# Shaping a helical minibinder against a HEPN domain-containing protein

A tryptophan flanked by aspartates stands out on one helix of the target, a HEPN domain-containing protein from Archangiaceae. Nearby helices and loops add hydrophobic and polar side chains to the site.

Target sequence: MTARVGTREPMSEVGASNEGGGRGRAMERKAWENLAAARVFLDVEEPCPNAAASRAYYAAYHACWHAMNEAGIPTPEVRSGVYYFLHDPLPQDALEAGVLDRQASEVLDWLVDLRVAADYVVDDLTVELVKEALEMATSFVRRLLGEEPTW

Starting binder, a 71-residue minibinder: SKEFELQRKLIKQLRKNFRKLAKKTQKALEENKDDEEKREEILKSYGKEQQKITEQYEKDLKEGLEELAKQ

Predicted complex (target, then binder):
């Protein structure tokens, strides 16, 4: 992810507002879409581990924010800037809110470490390291969101 | 593997070093909020230091992998 300032648009908002049973599932959808994208980046003939690492992180990020929103904690209006990007508070904030236990918070924090490396390091992360990270992200997302929807 | 453990350790250190640099830079920018010329100097220094941190990570990884290959 870049250090540039900006509001990130939801991947899909159409139909998110419906009768009172609907909750606006954009974050949940984004979590699964990023997870699927990470798998694709590792499954191509020439794998893209840095891109896959970034997608694995954002899958966990969106799943975590969905769980935070379910707990009544709104997404902040401002989530940009170099300091914020590097010092990402979500793992600790989610731990303090009781949305994540310590192990899950440490998984998310590691995925932040990996995303930072993926964004700044010239050499590719190894495919094997990123495959492990993707497994951790998949388990993290399933823990928070349940079963992956049929595409 | 020992290569995975090495890289994981170095990635955690990389982010830690970036966070320290970002905190130092944020403080410097706050201390100079009305001095545009000084703020430009601070951001230029930030970029140079960030590059040094990245280069040190790559050097440490290369050296560590070479050392493991000798074992």
């Amino acid at each position: 992810m870049t250090a540039r300032v900006g509001t990130r648009e939801p991947m899909s908002e159409v139909g998110a507002s419906n009768e009172g049973g609907g909750r606006g599932r954009a974050m949940e959808r984004k979590a699964w879409e990023n997870l699927a994208a990470a798998r694709v980046f590792l499954d191509v003939e020439e794998p893209c581990p840095n891109a896959a690492a970034s997608r694995a992180y954002y899958a966990a990020y969106h799943a975590c924010w969905h769980a935070m929103n379910e707990a009544g904690i709104p997404t902040p209006e401002v989530r940009s800037g170099v300091y914020y990007f590097l010092h990402d508070p979500l793992p600790q904030d989610a731990l303090e809110a009781g949305v994540l236990d310590r192990q899950a918070s440490e998984v998310l924090d590691w995925l932040v470490d990996l995303r930072v490396a993926a964004d700044y390091v010239v050499d590719d992360l190894t495919v094997e390291l990123v495959k492990e990270a993707l497994e951790m992200a998949t388990s993290f997302v399933r823990r928070l969101l349940g079963e992956e929807p049929t595409w | 593997s020992k290569e995975f453990e090495l890289q994981r350790k170095l990635i955690k250190q990389l982010r830690k070093n970036f966070r320290k640099l970002a905190k130092k830079t944020q403080k410097a920018l706050e201390e100079n909020k009305d001095d545009e010329e000084k703020r430009e100097e601070i951001l230029k220094s930030y970029g140079k230091e960030q590059q040094k941190i990245t280069e040190q990570y790559e050097k440490d990884l290369k050296e560590g992998l070479e050392e493991l290959a000798k074992q």

All structures and binding effects described here were predicted by computer, and none was measured in an experiment. Each mutant was made from the working design, the best so far, and compared with it.

## 1. Q7E

Q7, on the binder's first helix, had no assignable contacts because the starting design lacked a reliable pose. With Q7E, predicted affinity increased, and this became the working design. E7 hydrogen-bonded to target T126, including its backbone, and packed against L129. A carboxylate is a good hydrogen-bond acceptor and probably anchored the helix to this loop.

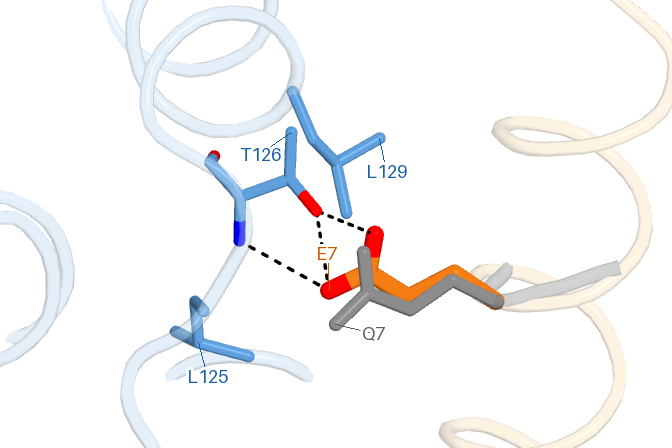
Q7E is shown near target L125, T126 and L129, with the old side chain gray, the new one orange and target residues blue. These views use one predicted model apiece and draw its polar contacts as dashes; a bond that most other predictions lack is treated as absent in the text.

## 2. R15L, K23P, Y46A

Binder R15 formed salt bridges with target D109 and D113 and packed against V112 and V116. K23 grazed target Y83, while Y46, on the second helix, grazed V82 and L86. Predicted binding was greatly reduced, and no reliable pose remained. Leucine cannot pair with acids and proline disrupts helices, so either could have been responsible.

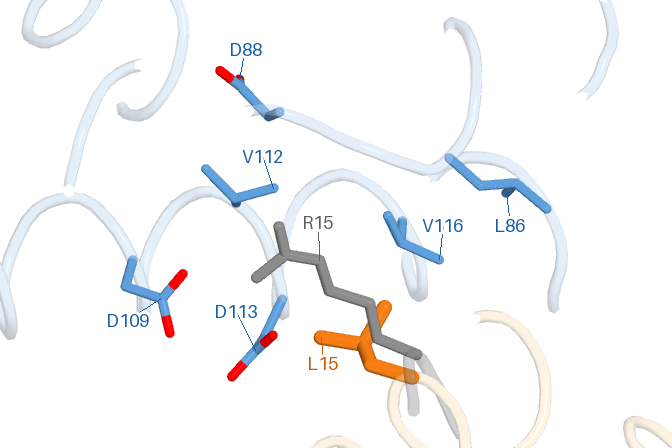
R15L is overlaid on the working design's pose near target D109, V112, D113 and V116.

## 3. Y46H, Y57F

Both tyrosines lay on the second helix, Y46 brushing target V82 and L86, and Y57 resting on V121. The pair of changes caused a large predicted loss and left the placement uncertain. Such modest contacts did not explain it.

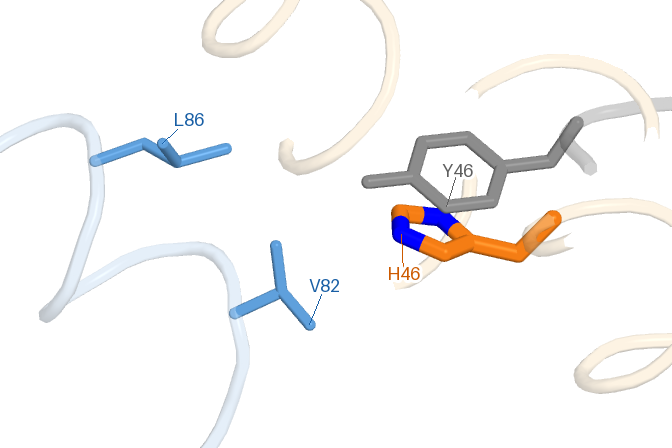
Y46H is shown beside target V82 and L86.

## 4. R15K, F18Y, R19Q

Besides R15 and its aspartate partners, this mutant altered F18, which lay against target L86, V116 and Y120, and R19, which touched L86 and H87. The combination was predicted to diminish binding sharply, with no convincing pose. Lysine offers fewer hydrogen bonds than arginine, and tyrosine's hydroxyl may suit a hydrophobic patch poorly, but neither was tested alone.

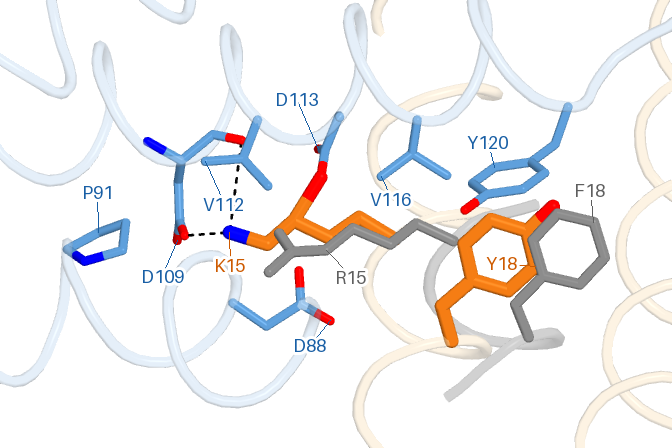
R15K and F18Y are shown near target D109, D113, V116 and Y120.

## 5. E7W, R8V, K12T

Binder E7 held target T126, R8 and K12 both leaned on W110, and K12 also paired with D113. Predicted affinity decreased steeply, and the binder had no dependable position. Losing the carboxylate and two long basic side chains together probably removed too much support.

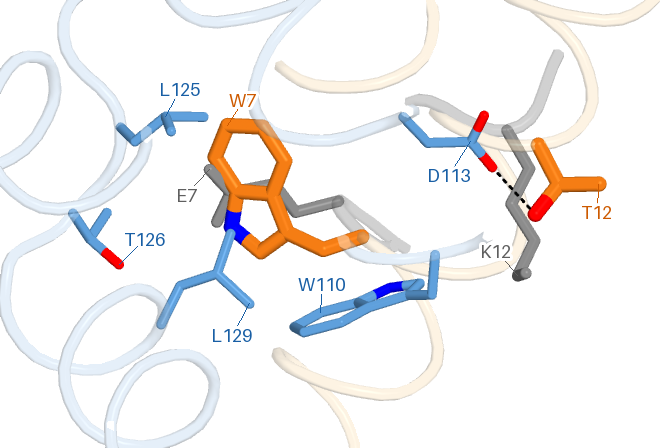
E7W and K12T are shown near target W110, D113, T126 and L129.

## 6. F4W

F4, near the binder's N-terminus, packed against target T126 and E128. Tryptophan here was expected to hurt badly and yielded no trustworthy pose. Its larger ring may not have fitted beside the loop.

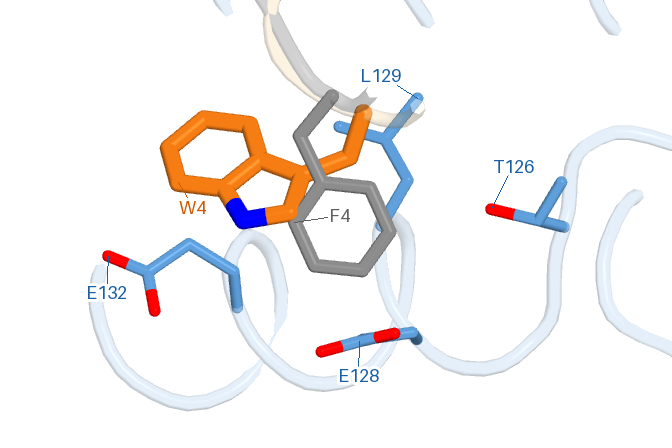
F4W is shown beside target T126, E128, L129 and E132.

## 7. R19I, T54S

Binder R19 touched target L86 and H87, and T54, on the second helix, touched V121. Predicted binding was essentially unchanged, so the working design stayed. I19 kept the same neighbors, and S54 hydrogen-bonded to the backbone of target Y120. Gains and losses elsewhere may have canceled out.

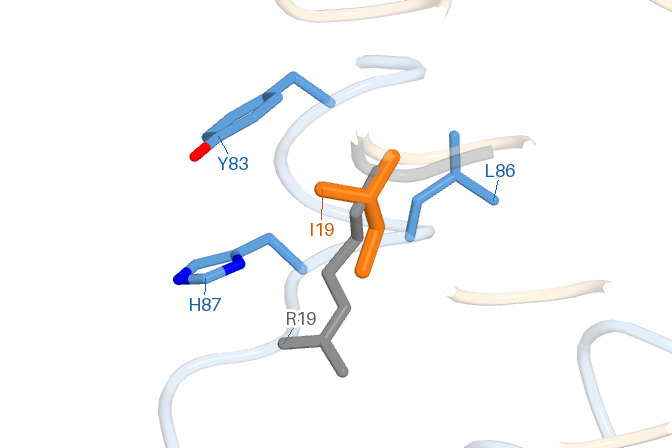
R19I is shown near target Y83, L86 and H87.

## 8. A22G

Binder A22 made only glancing contact with target V82, Y83 and L86. Predicted binding was reduced with glycine, and the pose became uncertain. Glycine's flexibility may have weakened the first helix.

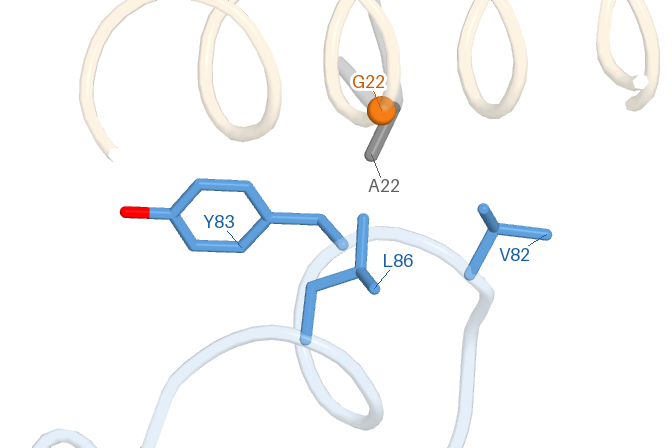
A22G is shown facing target V82, Y83 and L86.

## 9. F4I, R15H

Binder F4 rested on target T126 and E128, while R15 bridged D109 and D113. The mutant gave a predicted gain and became the working design. I4 packed against target E128 and L129. H15 hydrogen-bonded to D113 and the L86 backbone while retaining the packing on V112 and V116. Hydrogen bonds could apparently stand in for the salt bridges, although the gain could not be assigned to either change.

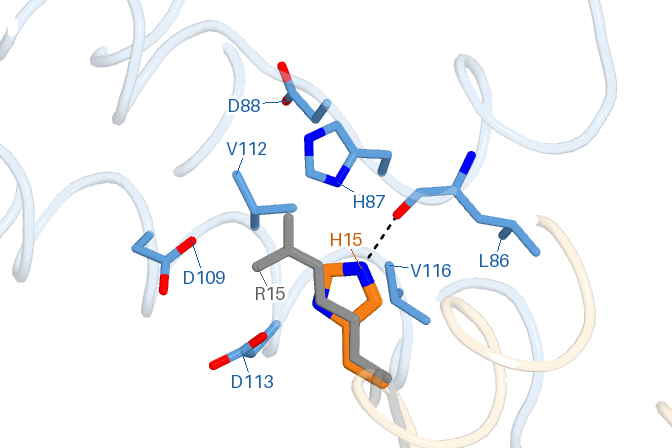
R15H is shown among target L86, D109, V112, D113 and V116.

## 10. I11A

Binder I11 nestled among target W110, D113, L114 and A117. Shortening it was predicted to diminish binding greatly. A11 reached only D113, and binder K12 lost its contact with W110. The isoleucine probably filled a largely hydrophobic hollow that a methyl group could not.

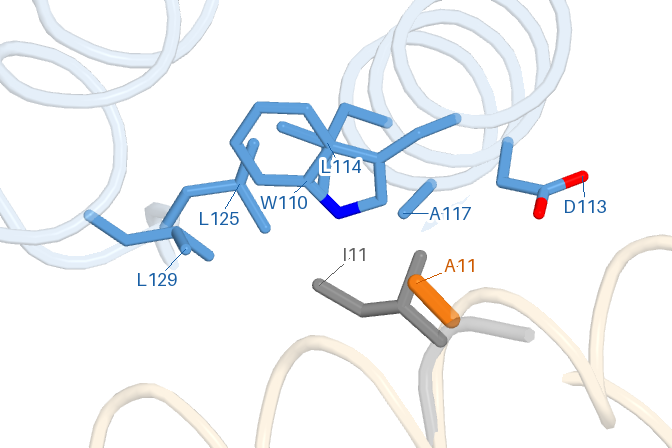
I11A is shown among target W110, D113, L114 and A117.

## 11. H15R, R19D, E58S

Binder H15 hydrogen-bonded to target L86 and D113, R19 now touched H87 and paired with D113, and E58, on the second helix, lay against V121. Predicted binding was improved, and all three changes were carried forward. R15 regained both salt bridges, D19 hydrogen-bonded to target H87, and S58 to D123. Each polar group found a suitable partner, so the benefit may have been shared.

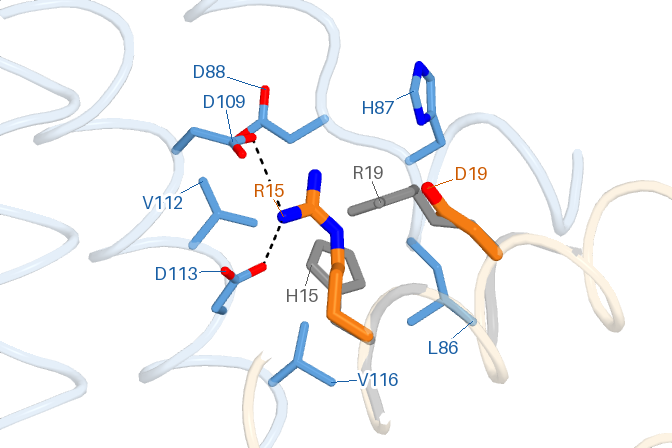
H15R and R19D are shown near target H87, D109 and D113.

## 12. A22L, T54A

Binder A22 now packed against target V82, Y83 and L86, and T54 against Y120 and V121. Predicted affinity decreased. L22 kept the same partners, but A54 only brushed Y120, and binder K23 and Y46 lost their packing on Y83 and V82. Leucine may have crowded its neighbors, or the threonine's packing may have been missed.

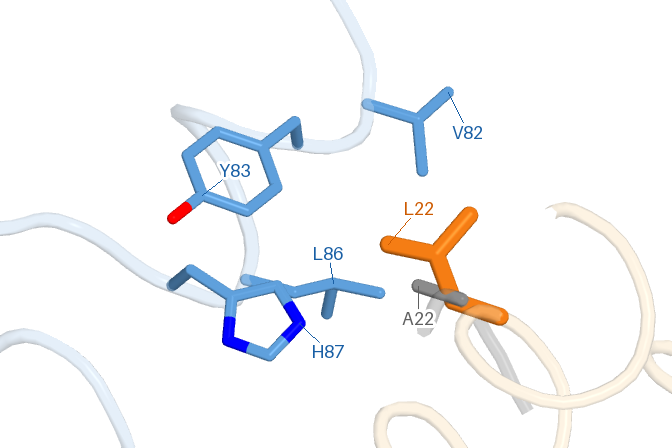
A22L is shown beside target V82, Y83, L86 and H87.

## 13. A22L, E40K

The same change beside target V82, Y83 and L86 was paired with a charge reversal at E40, a second-helix residue without steady target contact. The result was a large predicted loss. L22 kept alanine's partners and K40 found none, while binder K23 again left Y83. The contacts did not explain the size of the drop.

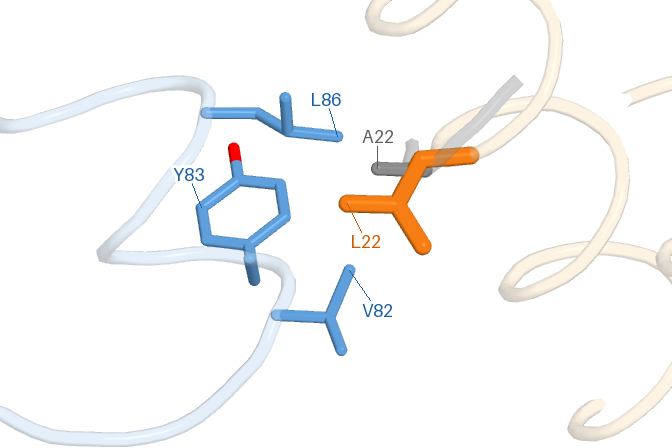
A22L is shown facing target V82, Y83 and L86.

## 14. A22L, E40K, K48E

This mutant repeated those changes and also reversed the charge of binder K48, which likewise had no lasting target contact. Predicted binding was again far below that of the working design. Neither K40 nor E48 engaged the target, and K23 once more lost Y83. Restoring the net charge brought no rescue.

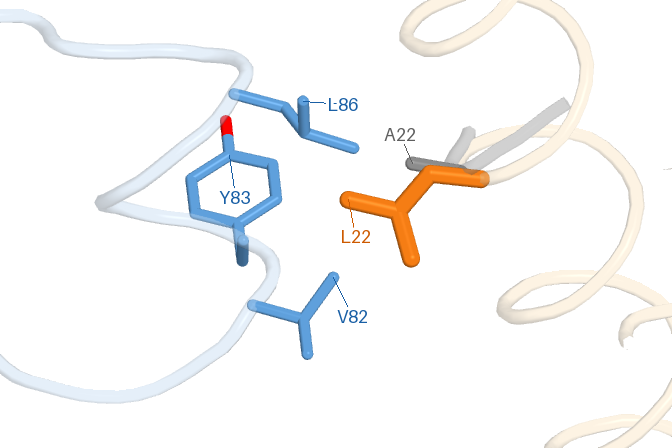
A22L is shown with target V82, Y83 and L86.

## 15. A22L, K23F, T54A

Here the changes at A22, beside target V82, Y83 and L86, and T54, beside Y120 and V121, were joined by one at K23, which rested on Y83. Together they were predicted to boost binding, and the mutant became the working design. L22 packed only on V82, A54 grazed its old partners, and F23 made no steady contact. Elsewhere, binder I4, L14 and Y57 gained packing on target L129, V121 and D123, respectively.

Only K23F distinguished this from mutant 12, so it made the difference in that background. Its effect was presumably indirect, perhaps a shift in how the helices sat.

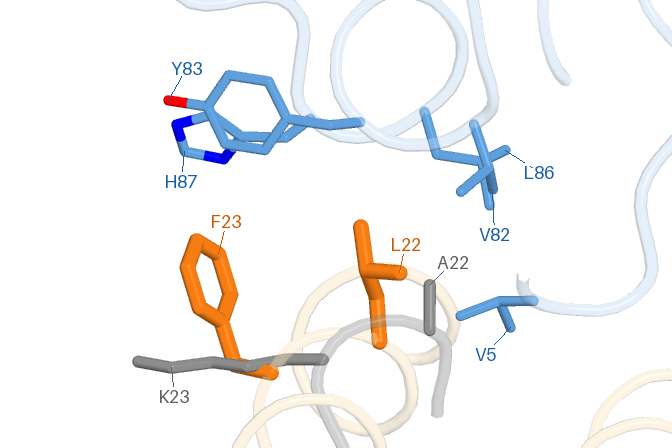
A22L and K23F are shown near target V82, Y83, L86 and H87.

## 16. L22I, A54G

Binder L22 packed on target V82, and A54 skimmed Y120 and V121. Predicted affinity decreased markedly. I22 touched H87 instead, G54 only grazed V121, and binder R15, F18 and D19 lost contacts with L86 or H87. Isoleucine and glycine both favor helices less than the residues they replaced, which may have disturbed the fit.

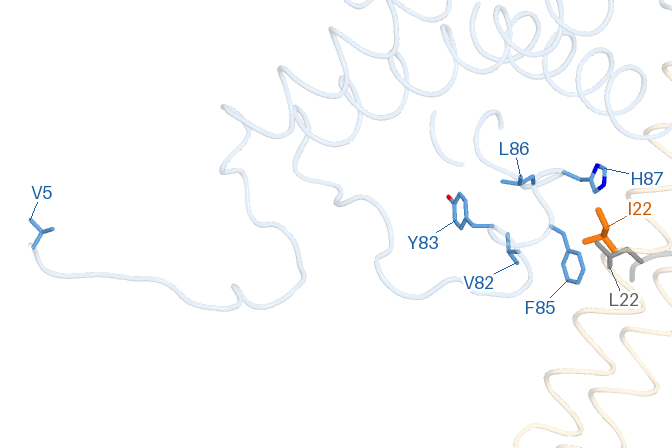
L22I is shown near target V82, Y83, L86 and H87.

## 17. R15H, F18G, F23G

Binder R15 now combined its salt bridges with hydrogen bonds to the backbone of target L86, H87 and D109. F18 covered L86, V116 and Y120, while F23 had no steady partner. The changes were expected to hurt severely and left no credible pose. Histidine had been tolerated in mutant 9, so the lost F18 ring and two helix-loosening glycines were likelier causes.

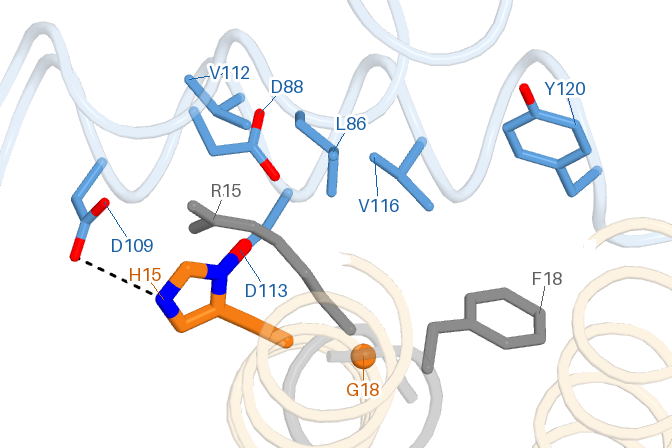
R15H and F18G are shown near target L86, D113, V116 and Y120.

## 18. L14A

Binder L14 packed against target A117 and V121. Alanine produced a large predicted loss, with no reliable pose. Leucine's reach was probably needed to cover these small hydrophobic side chains.

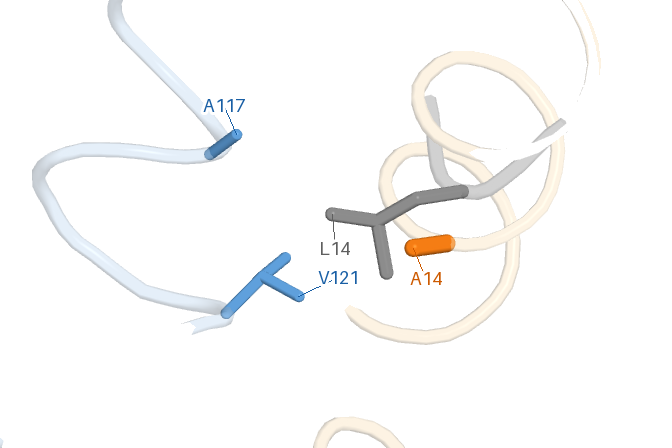
L14A is shown beside target A117 and V121.

## What this target wants

Mutant 15 was the best design overall, with a confidently modelled interface and far better predicted binding than the start. It carried F4I, Q7E, R19D, A22L, K23F, T54A and E58S.

Final sequence: SKEIELERKLIKQLRKNFDKLLFKTQKALEENKDDEEKREEILKSYGKEQQKIAEQYSKDLKEGLEELAKQ

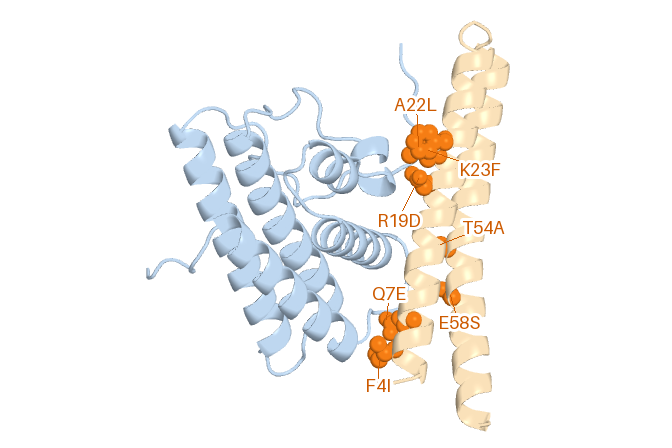
The final complex is shown with the target pale blue, the binder pale orange and side chains that differ from the start as orange spheres.

The predictions favored a hydrophobic stripe along the binder's first helix: I11 against target W110, L114 and A117, L14 against A117 and V121, and F18 against L86, V116 and Y120. Single changes supported positions 11 and 14, whereas F18 was altered only in combinations.

Around that stripe, they favored glutamate at position 7 for target T126 and a hydrogen-bond donor at 15 for D113, with arginine also pairing with D109. Long basic residues at 8 and 12 lay against W110, with R8 also reaching E132. Aspartate at 19 suited target H87 and serine at 58 suited D123, though neither was tested alone.

The predictions argued against alanine at 11 or 14, tryptophan at 4, and glycine or proline within the helices. Leucine at 22 was favored only alongside K23F, so these neighbors are best judged together.